Mutating a minibinder against a Gluconobacter Phd/YefM antitoxin

The starting design is a 93-residue minibinder that lays three helices against a mostly helical stretch of its target, a type II toxin-antitoxin system Phd/YefM family antitoxin from Gluconobacter. All structures and binding effects described here are computed, and none is measured.

Target sequence: MQILTYSDARARLKELMERVSEEHQEVVITRKNGKPVLMVSLEDWNALQETARLLAVPENVESLAQSIMQLEADMKPVREGRGT

Starting binder sequence: PSLEDQLVDLVLLALAIILNAEKYNREFGLEEFPELHKDARIELIPIVNVYRRYKAGEVSDGEAEEHIREASEKLNGLWAKLKRVIREAIRAS

Here is the predicted structure of the unmutated complex.
Amino acid sequence: MQILTYSDARARLKELMERVSEEHQEVVITRKNGKPVLMVSLEDWNALQETARLLAVPENVESLAQSIMQLEADMKPVREGRGT
Amino acid sequence: PSLEDQLVDLVLLALAIILNAEKYNREFGLEEFPELHKDARIELIPIVNVYRRYKAGEVSDGEAEEHIREASEKLNGLWAKLKRVIREAIRAS
Repeated sequence: MQILTYSDARARLKELMERVSEEHQEVVITRKNGKPVLMVSLEDWNALQETARLLAVPENVESLAQSIMQLEADMKPVREGRGT
Repeated sequence: PSLEDQLVDLVLLALAIILNAEKYNREFGLEEFPELHKDARIELIPIVNVYRRYKAGEVSDGEAEEHIREASEKLNGLWAKLKRVIREAIRAS
């Protein structure tokens, strides 16, 4: 995540917007006495919101969790497997 | 499965890669894990947007099928790489 001051972002705003859109990398813009603001492409924002909607469906969450647990089980060493 | 279900499955696969890469990076700290996270995120964004546009009728079945084939090939490759890196890290520990 890239962090820029307001002054830096203001000086190069057009270039920054092009980079954020093309490289899918959000930027945090800070000010001395203001809350930081996130700059993100509309495409990435829409993808984030749709991903959140997909994860609000319990079946999808269960499928994801099972995939993660199955990977964990597969990575545990099998000491005995097949003896000789 | 429907094309819509196949797109959702690919989204879930990309998320599984990202979450496991994060988990095993905390344990082993290998540079391959942030790289896998980044590569899976780069694939995730277009898949989710194809899914959203397909539901909206903006993407044809043929276009969706092409995206699914390409994304499936890339994500299955990343999944296999993730497993290999984890196994190598466990063996080295």

In binder helix 1, Val8, Val11, Leu15 and Leu19 cover a hydrophobic strip that includes target Leu54, Leu55, Leu64 and Ile68, while Lys23 pairs with target Glu72. Helix 2 faces a more polar patch around target His24, Glu26, Glu43 and Glu50. Helix 3 rests on target Leu71 and Met75. Each round mutates the parent sequence, meaning the best design so far, and is judged against it.

In round 1, with N20S, the binder is predicted to rank above the starting design. Binder Asn20 lies against target Leu71, whereas the smaller serine only grazes Ile68 and Leu71. Binder Glu27 gains a salt bridge to target Arg79, and binder Ile86 and Arg87 reach target Leu71 and Val78, respectively. A small side chain here may let the neighbouring surfaces settle together. N20S is carried forward.

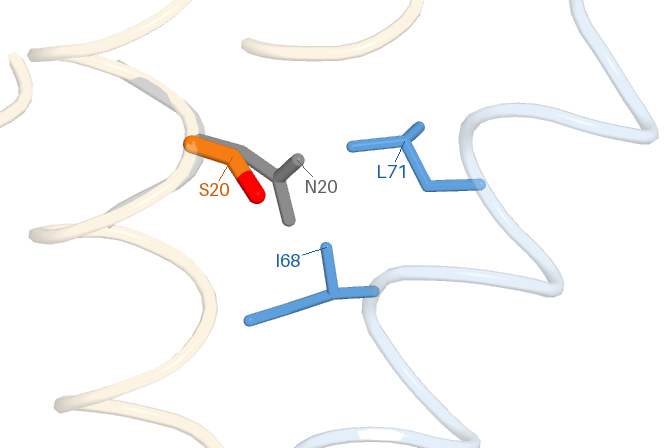
N20S beside target Ile68 and Leu71, with the old side chain gray, the new one orange and target residues blue. Throughout, dashed lines are the polar contacts of just the one model drawn; only those that persist from model to model count as bonds in the text.

In round 2, the predicted change in binding for S20L+V48M is a large decrease. Binder Leu20 presses against target Ile68, Leu71 and Glu72, and Met48 trades the valine's contact with target Ala47 for Leu54. The binder's Glu27 salt bridge disappears, as does the hydrogen bond from its Asn49 to the backbone of target Glu43. Added bulk may wedge the surfaces apart, though neither mutation is tested alone.

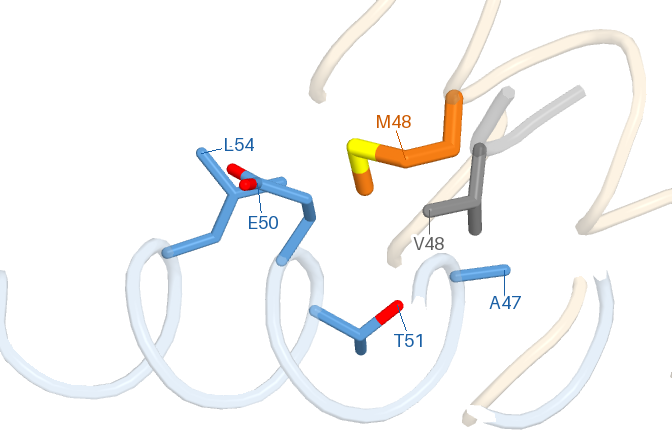
V48M with target Ala47, Glu50, Thr51 and Leu54.

When round 3 puts Y24V into the binder, predicted affinity falls. Binder Tyr24 brushes target Leu71, Glu72, Met75 and Arg79, and the shorter valine keeps none of these contacts. Binder Arg87 and Ile90 also come away from target Val78, so the ring may help hold this end of the target against helix 3.

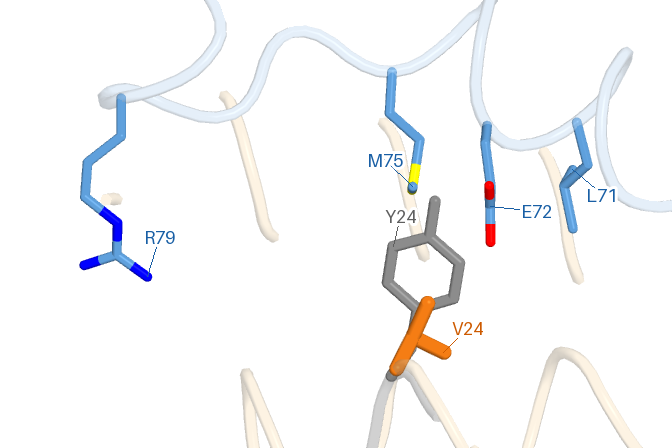
Y24V with target Leu71, Glu72, Met75 and Arg79.

Round 4 models K83L, which appears to impair binding. Leucine keeps the lysine's contacts with target Leu71 and Met75 and adds Asp74, but binder Arg91 loses its hold on target Thr84. A branched, nonpolar side chain may suit a site beside an acidic residue less well than a flexible, positive one.

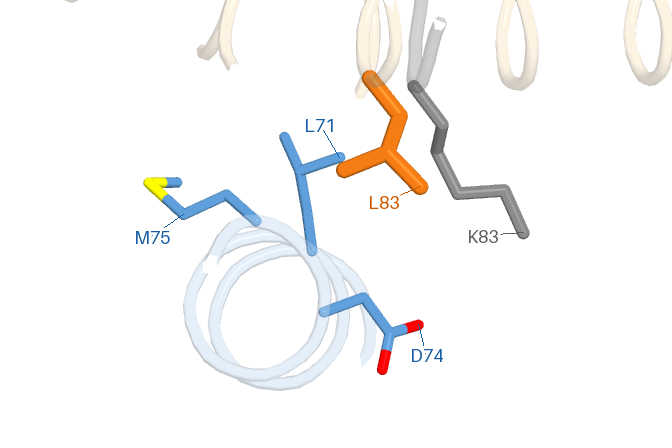
K83L with target Leu71, Asp74 and Met75.

Relative to the parent sequence, R26K in round 5 leaves the predicted association about the same. Neither arginine nor lysine makes lasting contact with the target from this helix 1 position, and the charge is conserved. The mutation is not kept.

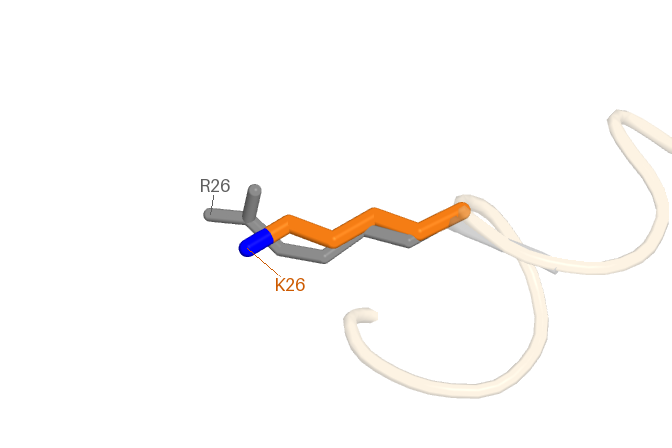
R26K, with no target residue near enough to be drawn.

In round 6, the N49R variant underperforms the parent sequence in predicted binding. Binder Asn49 hydrogen-bonds to the backbone of target Glu43, and arginine replaces that bond with a salt bridge to the side chain. Binder Arg52 also leaves target Asn46. An exposed charge pair may be a poor exchange for a short backbone bond that helps position helix 2.

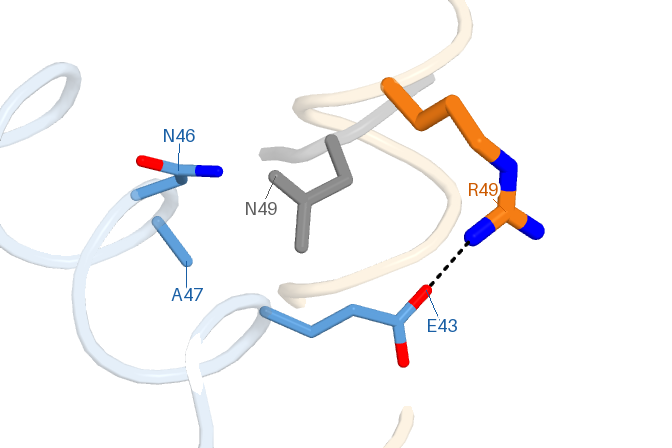
N49R with target Glu43, Asn46 and Ala47.

With V11N+S20D in round 7, the binder is expected to rank far below the parent sequence. Binder Asn11 stays against target Leu54 and adds a hydrogen bond to Thr51, but brings a polar group into the hydrophobic strip. Binder Asp20 meets target Leu71 and places its negative charge near Glu72. Both burial of the amide and charge repulsion are plausible costs, and their shares cannot be separated.

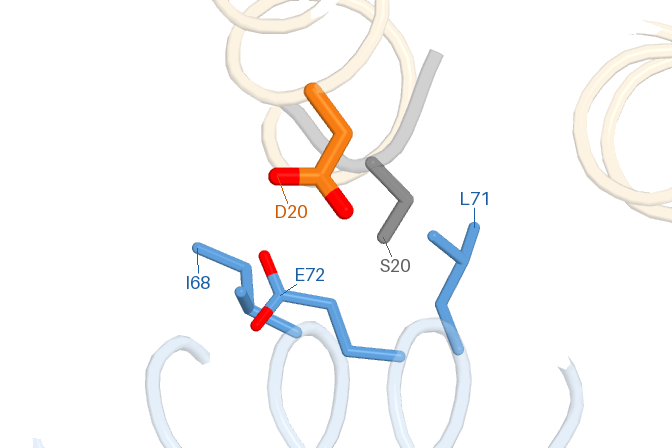
S20D with target Ile68, Leu71 and Glu72.

For K83L+I90V in round 8, the computed change in binding is a decrease. Binder Leu83 sits as it does in round 4, while shortening Ile90 to valine gives up contact with target Met75, Val78 and Arg79. K83L alone is already unfavorable, so the valine's own effect is uncertain.

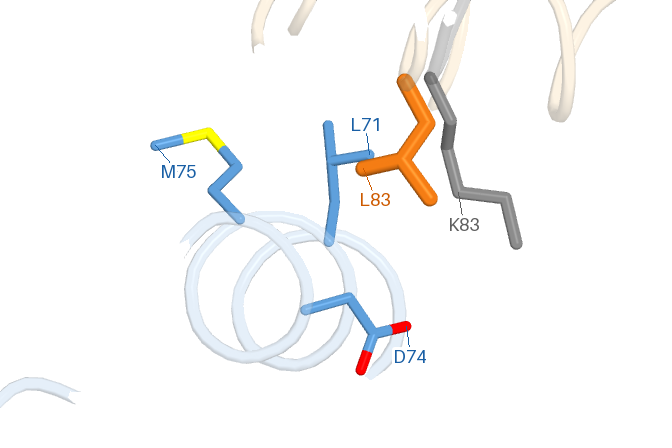
K83L as modeled in round 8, with target Leu71, Asp74 and Met75.

When L12Y+R91I goes into the binder in round 9, predicted affinity falls sharply. Binder Leu12 touches target Asn60, while tyrosine also reaches Leu64 and hydrogen-bonds to the backbone of Leu54 and Leu55. Binder Leu15, however, loses target Leu55. Binder Ile91 keeps target Val78 but loses the arginine's bond to the Thr84 backbone. The ring may disturb helix 1 packing, the lost bond may matter, or both.

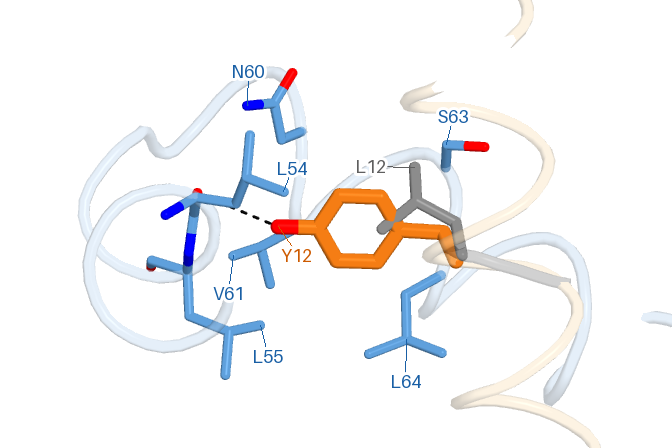
L12Y with target Leu54, Leu55, Asn60 and Leu64 among the residues drawn.

Round 10 models I86R, which appears to impair binding severely. Binder Ile86 nestles against target Leu71 and Met75. Arginine leaves both and hydrogen-bonds to the backbone of target Glu72, and binder Lys83 loses Met75 too. The new polar bond probably cannot repay the lost hydrophobic packing.

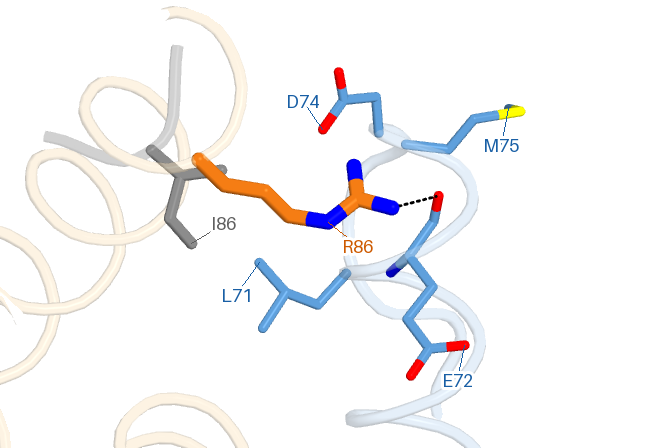
I86R with target Leu71, Glu72, Asp74 and Met75.

Compared with the parent sequence, Y51A in round 11 hardly alters the modeled association. Removing the ring ends its contacts with target Glu50 and Leu54. Meanwhile binder Arg41 gains a salt bridge to target Asp44, and binder Ile45 and Asn49 meet target Ala47, which may offset the loss. The mutation is not kept.

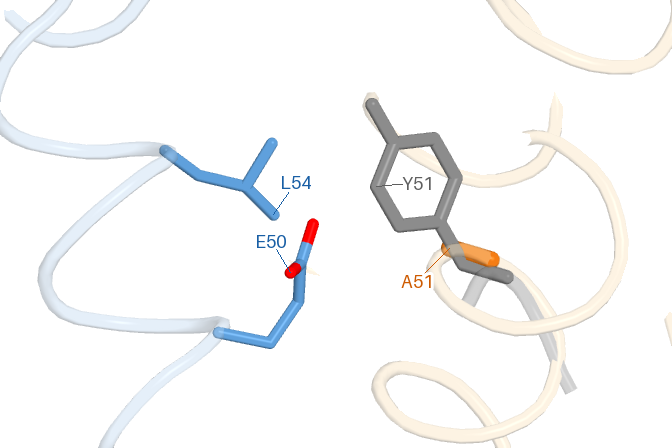
Y51A with target Glu50 and Leu54.

In round 12, the V8N+N49K variant is predicted to bind far less well than the parent sequence. Binder position 8 exchanges a nonpolar contact with target Leu54 for a hydrogen bond to Asn60. Binder Lys49, like arginine earlier, swaps the backbone bond to target Glu43 for a salt bridge. Either exchange could contribute.

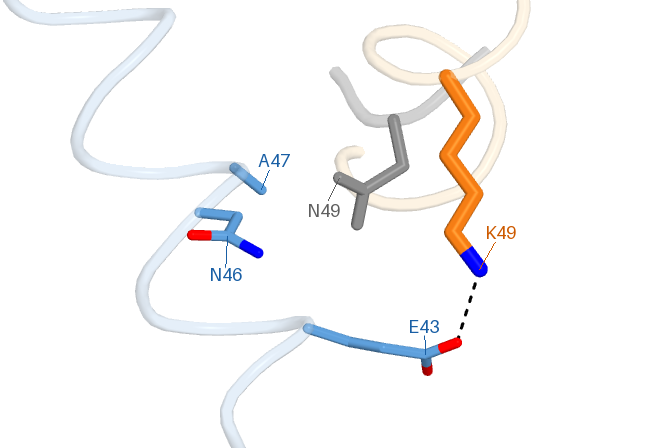
N49K with target Glu43, Asn46 and Ala47.

With E27W+R52N in round 13, the binder is predicted to rank below the parent sequence. Binder Trp27 forfeits the salt bridge to target Arg79 and finds no stable partner. Binder Arg52 lies along target Asn46 and Glu50, whereas asparagine only skims Glu50. Both mutations remove a charge that complements the target, which may explain the decline.

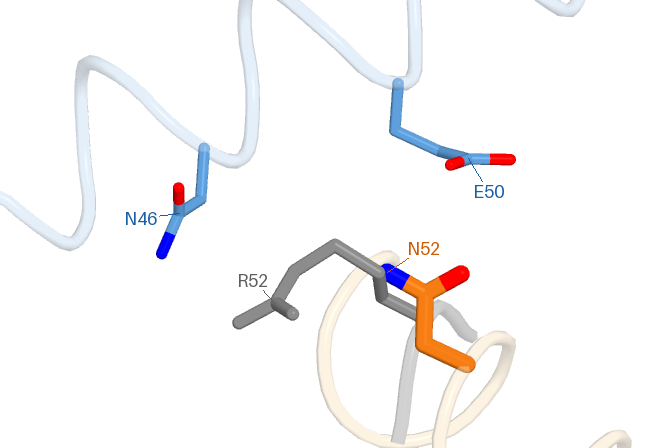
R52N with target Asn46 and Glu50.

For I42L+V48A in round 14, the predicted change in binding is an increase. Binder Leu42 reaches target His24, which isoleucine does not reliably touch, and Ala48 keeps target Ala47 while releasing Glu50. Binder Arg41 adds a salt bridge to target Asp44, and binder Ile45 gains target Ala47. Helix 2 may seat more closely, though similar gains accompany Y51A without benefit and neither mutation can take sole credit. Both join N20S in the parent sequence.

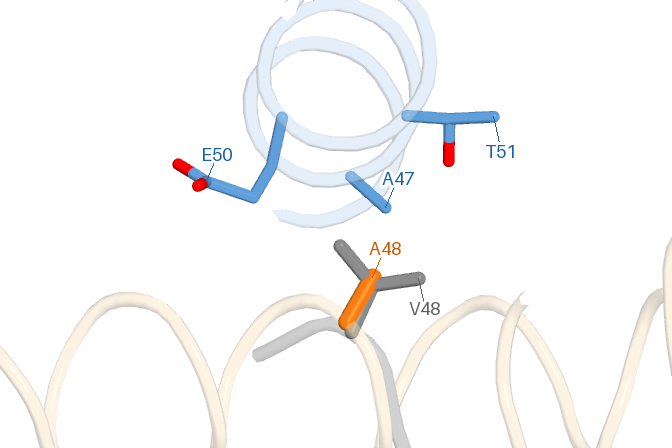
V48A with target Ala47, Glu50 and Thr51.

When round 15 puts L44M into the new parent sequence, predicted affinity holds. Leucine and methionine both make only glancing contact with target Thr51, so this swap between similar nonpolar side chains seems to matter little, even though binder Leu15 loses Thr51. It is not kept.

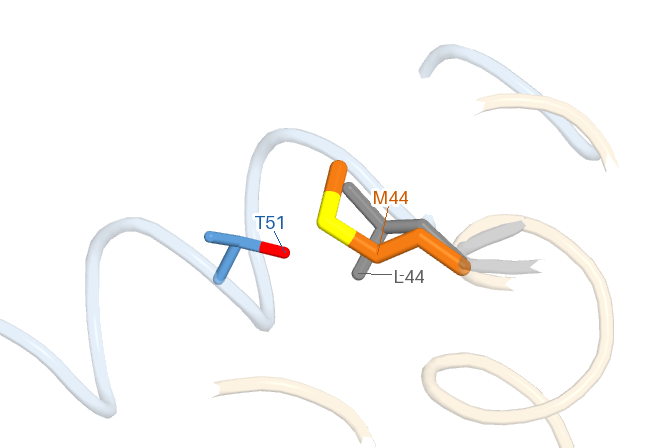
L44M with target Thr51.

Round 16 models N49W, which appears to weaken binding. Tryptophan leans on target Leu42 and Asn46, and binder Arg52 gains a hydrogen bond to that asparagine, but the backbone bond to target Glu43 is gone. Every replacement tried for binder Asn49 loses this bond, suggesting that it is worth more than the contacts a larger side chain adds.

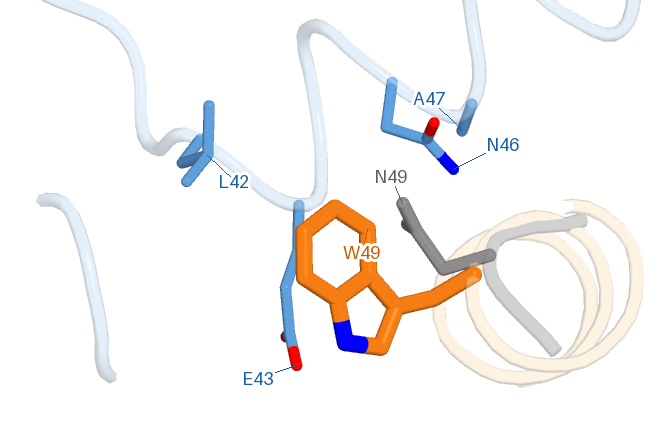
N49W with target Leu42, Glu43, Asn46 and Ala47.

The best design overall is N20S+I42L+V48A. It is predicted to bind far better than the start, and its interface is modeled with confidence.

Final binder sequence: PSLEDQLVDLVLLALAIILSAEKYNREFGLEEFPELHKDARLELIPIANVYRRYKAGEVSDGEAEEHIREASEKLNGLWAKLKRVIREAIRAS

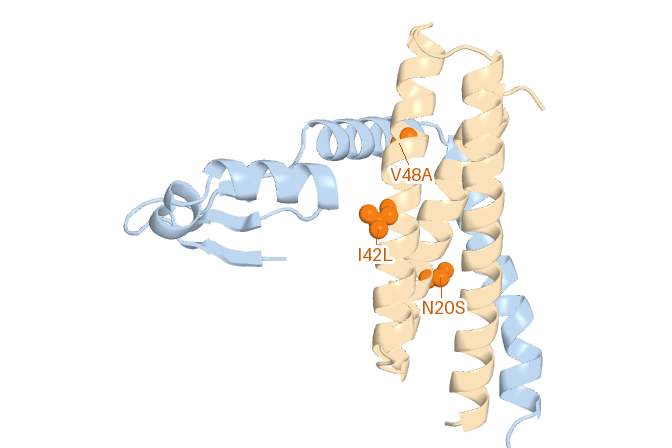
The final complex, with the target pale blue, the binder pale orange and side chains that differ from the start as orange spheres.

The predictions favor a binder that meets the target's hydrophobic surfaces with nonpolar side chains. Binder Val8, Val11, Leu15 and Leu19 cover the strip from target Leu54 to Ile68, and binder Trp79, Ile86 and Ile90 cover target Leu71, Met75 and Val78, with the clearest evidence for Ile86. Complementary charges surround this core: binder Lys23 with target Glu72, Glu27 with target Arg79, Arg41 with target Glu26 and Asp44, and Lys55 with target Glu50.

On the binder, the predictions also favor keeping Tyr24, Asn49 and Lys83, using a small, neutral serine at position 20, and combining Ala48 with Leu42. They disfavor a charge at 86 and long or bulky side chains at 49. On the less direct evidence of paired mutations, they also disfavor bulk or negative charge at 20 and polar groups at 8 and 11. A new hydrogen bond or salt bridge tends not to help here when it displaces hydrophobic packing or an existing backbone bond.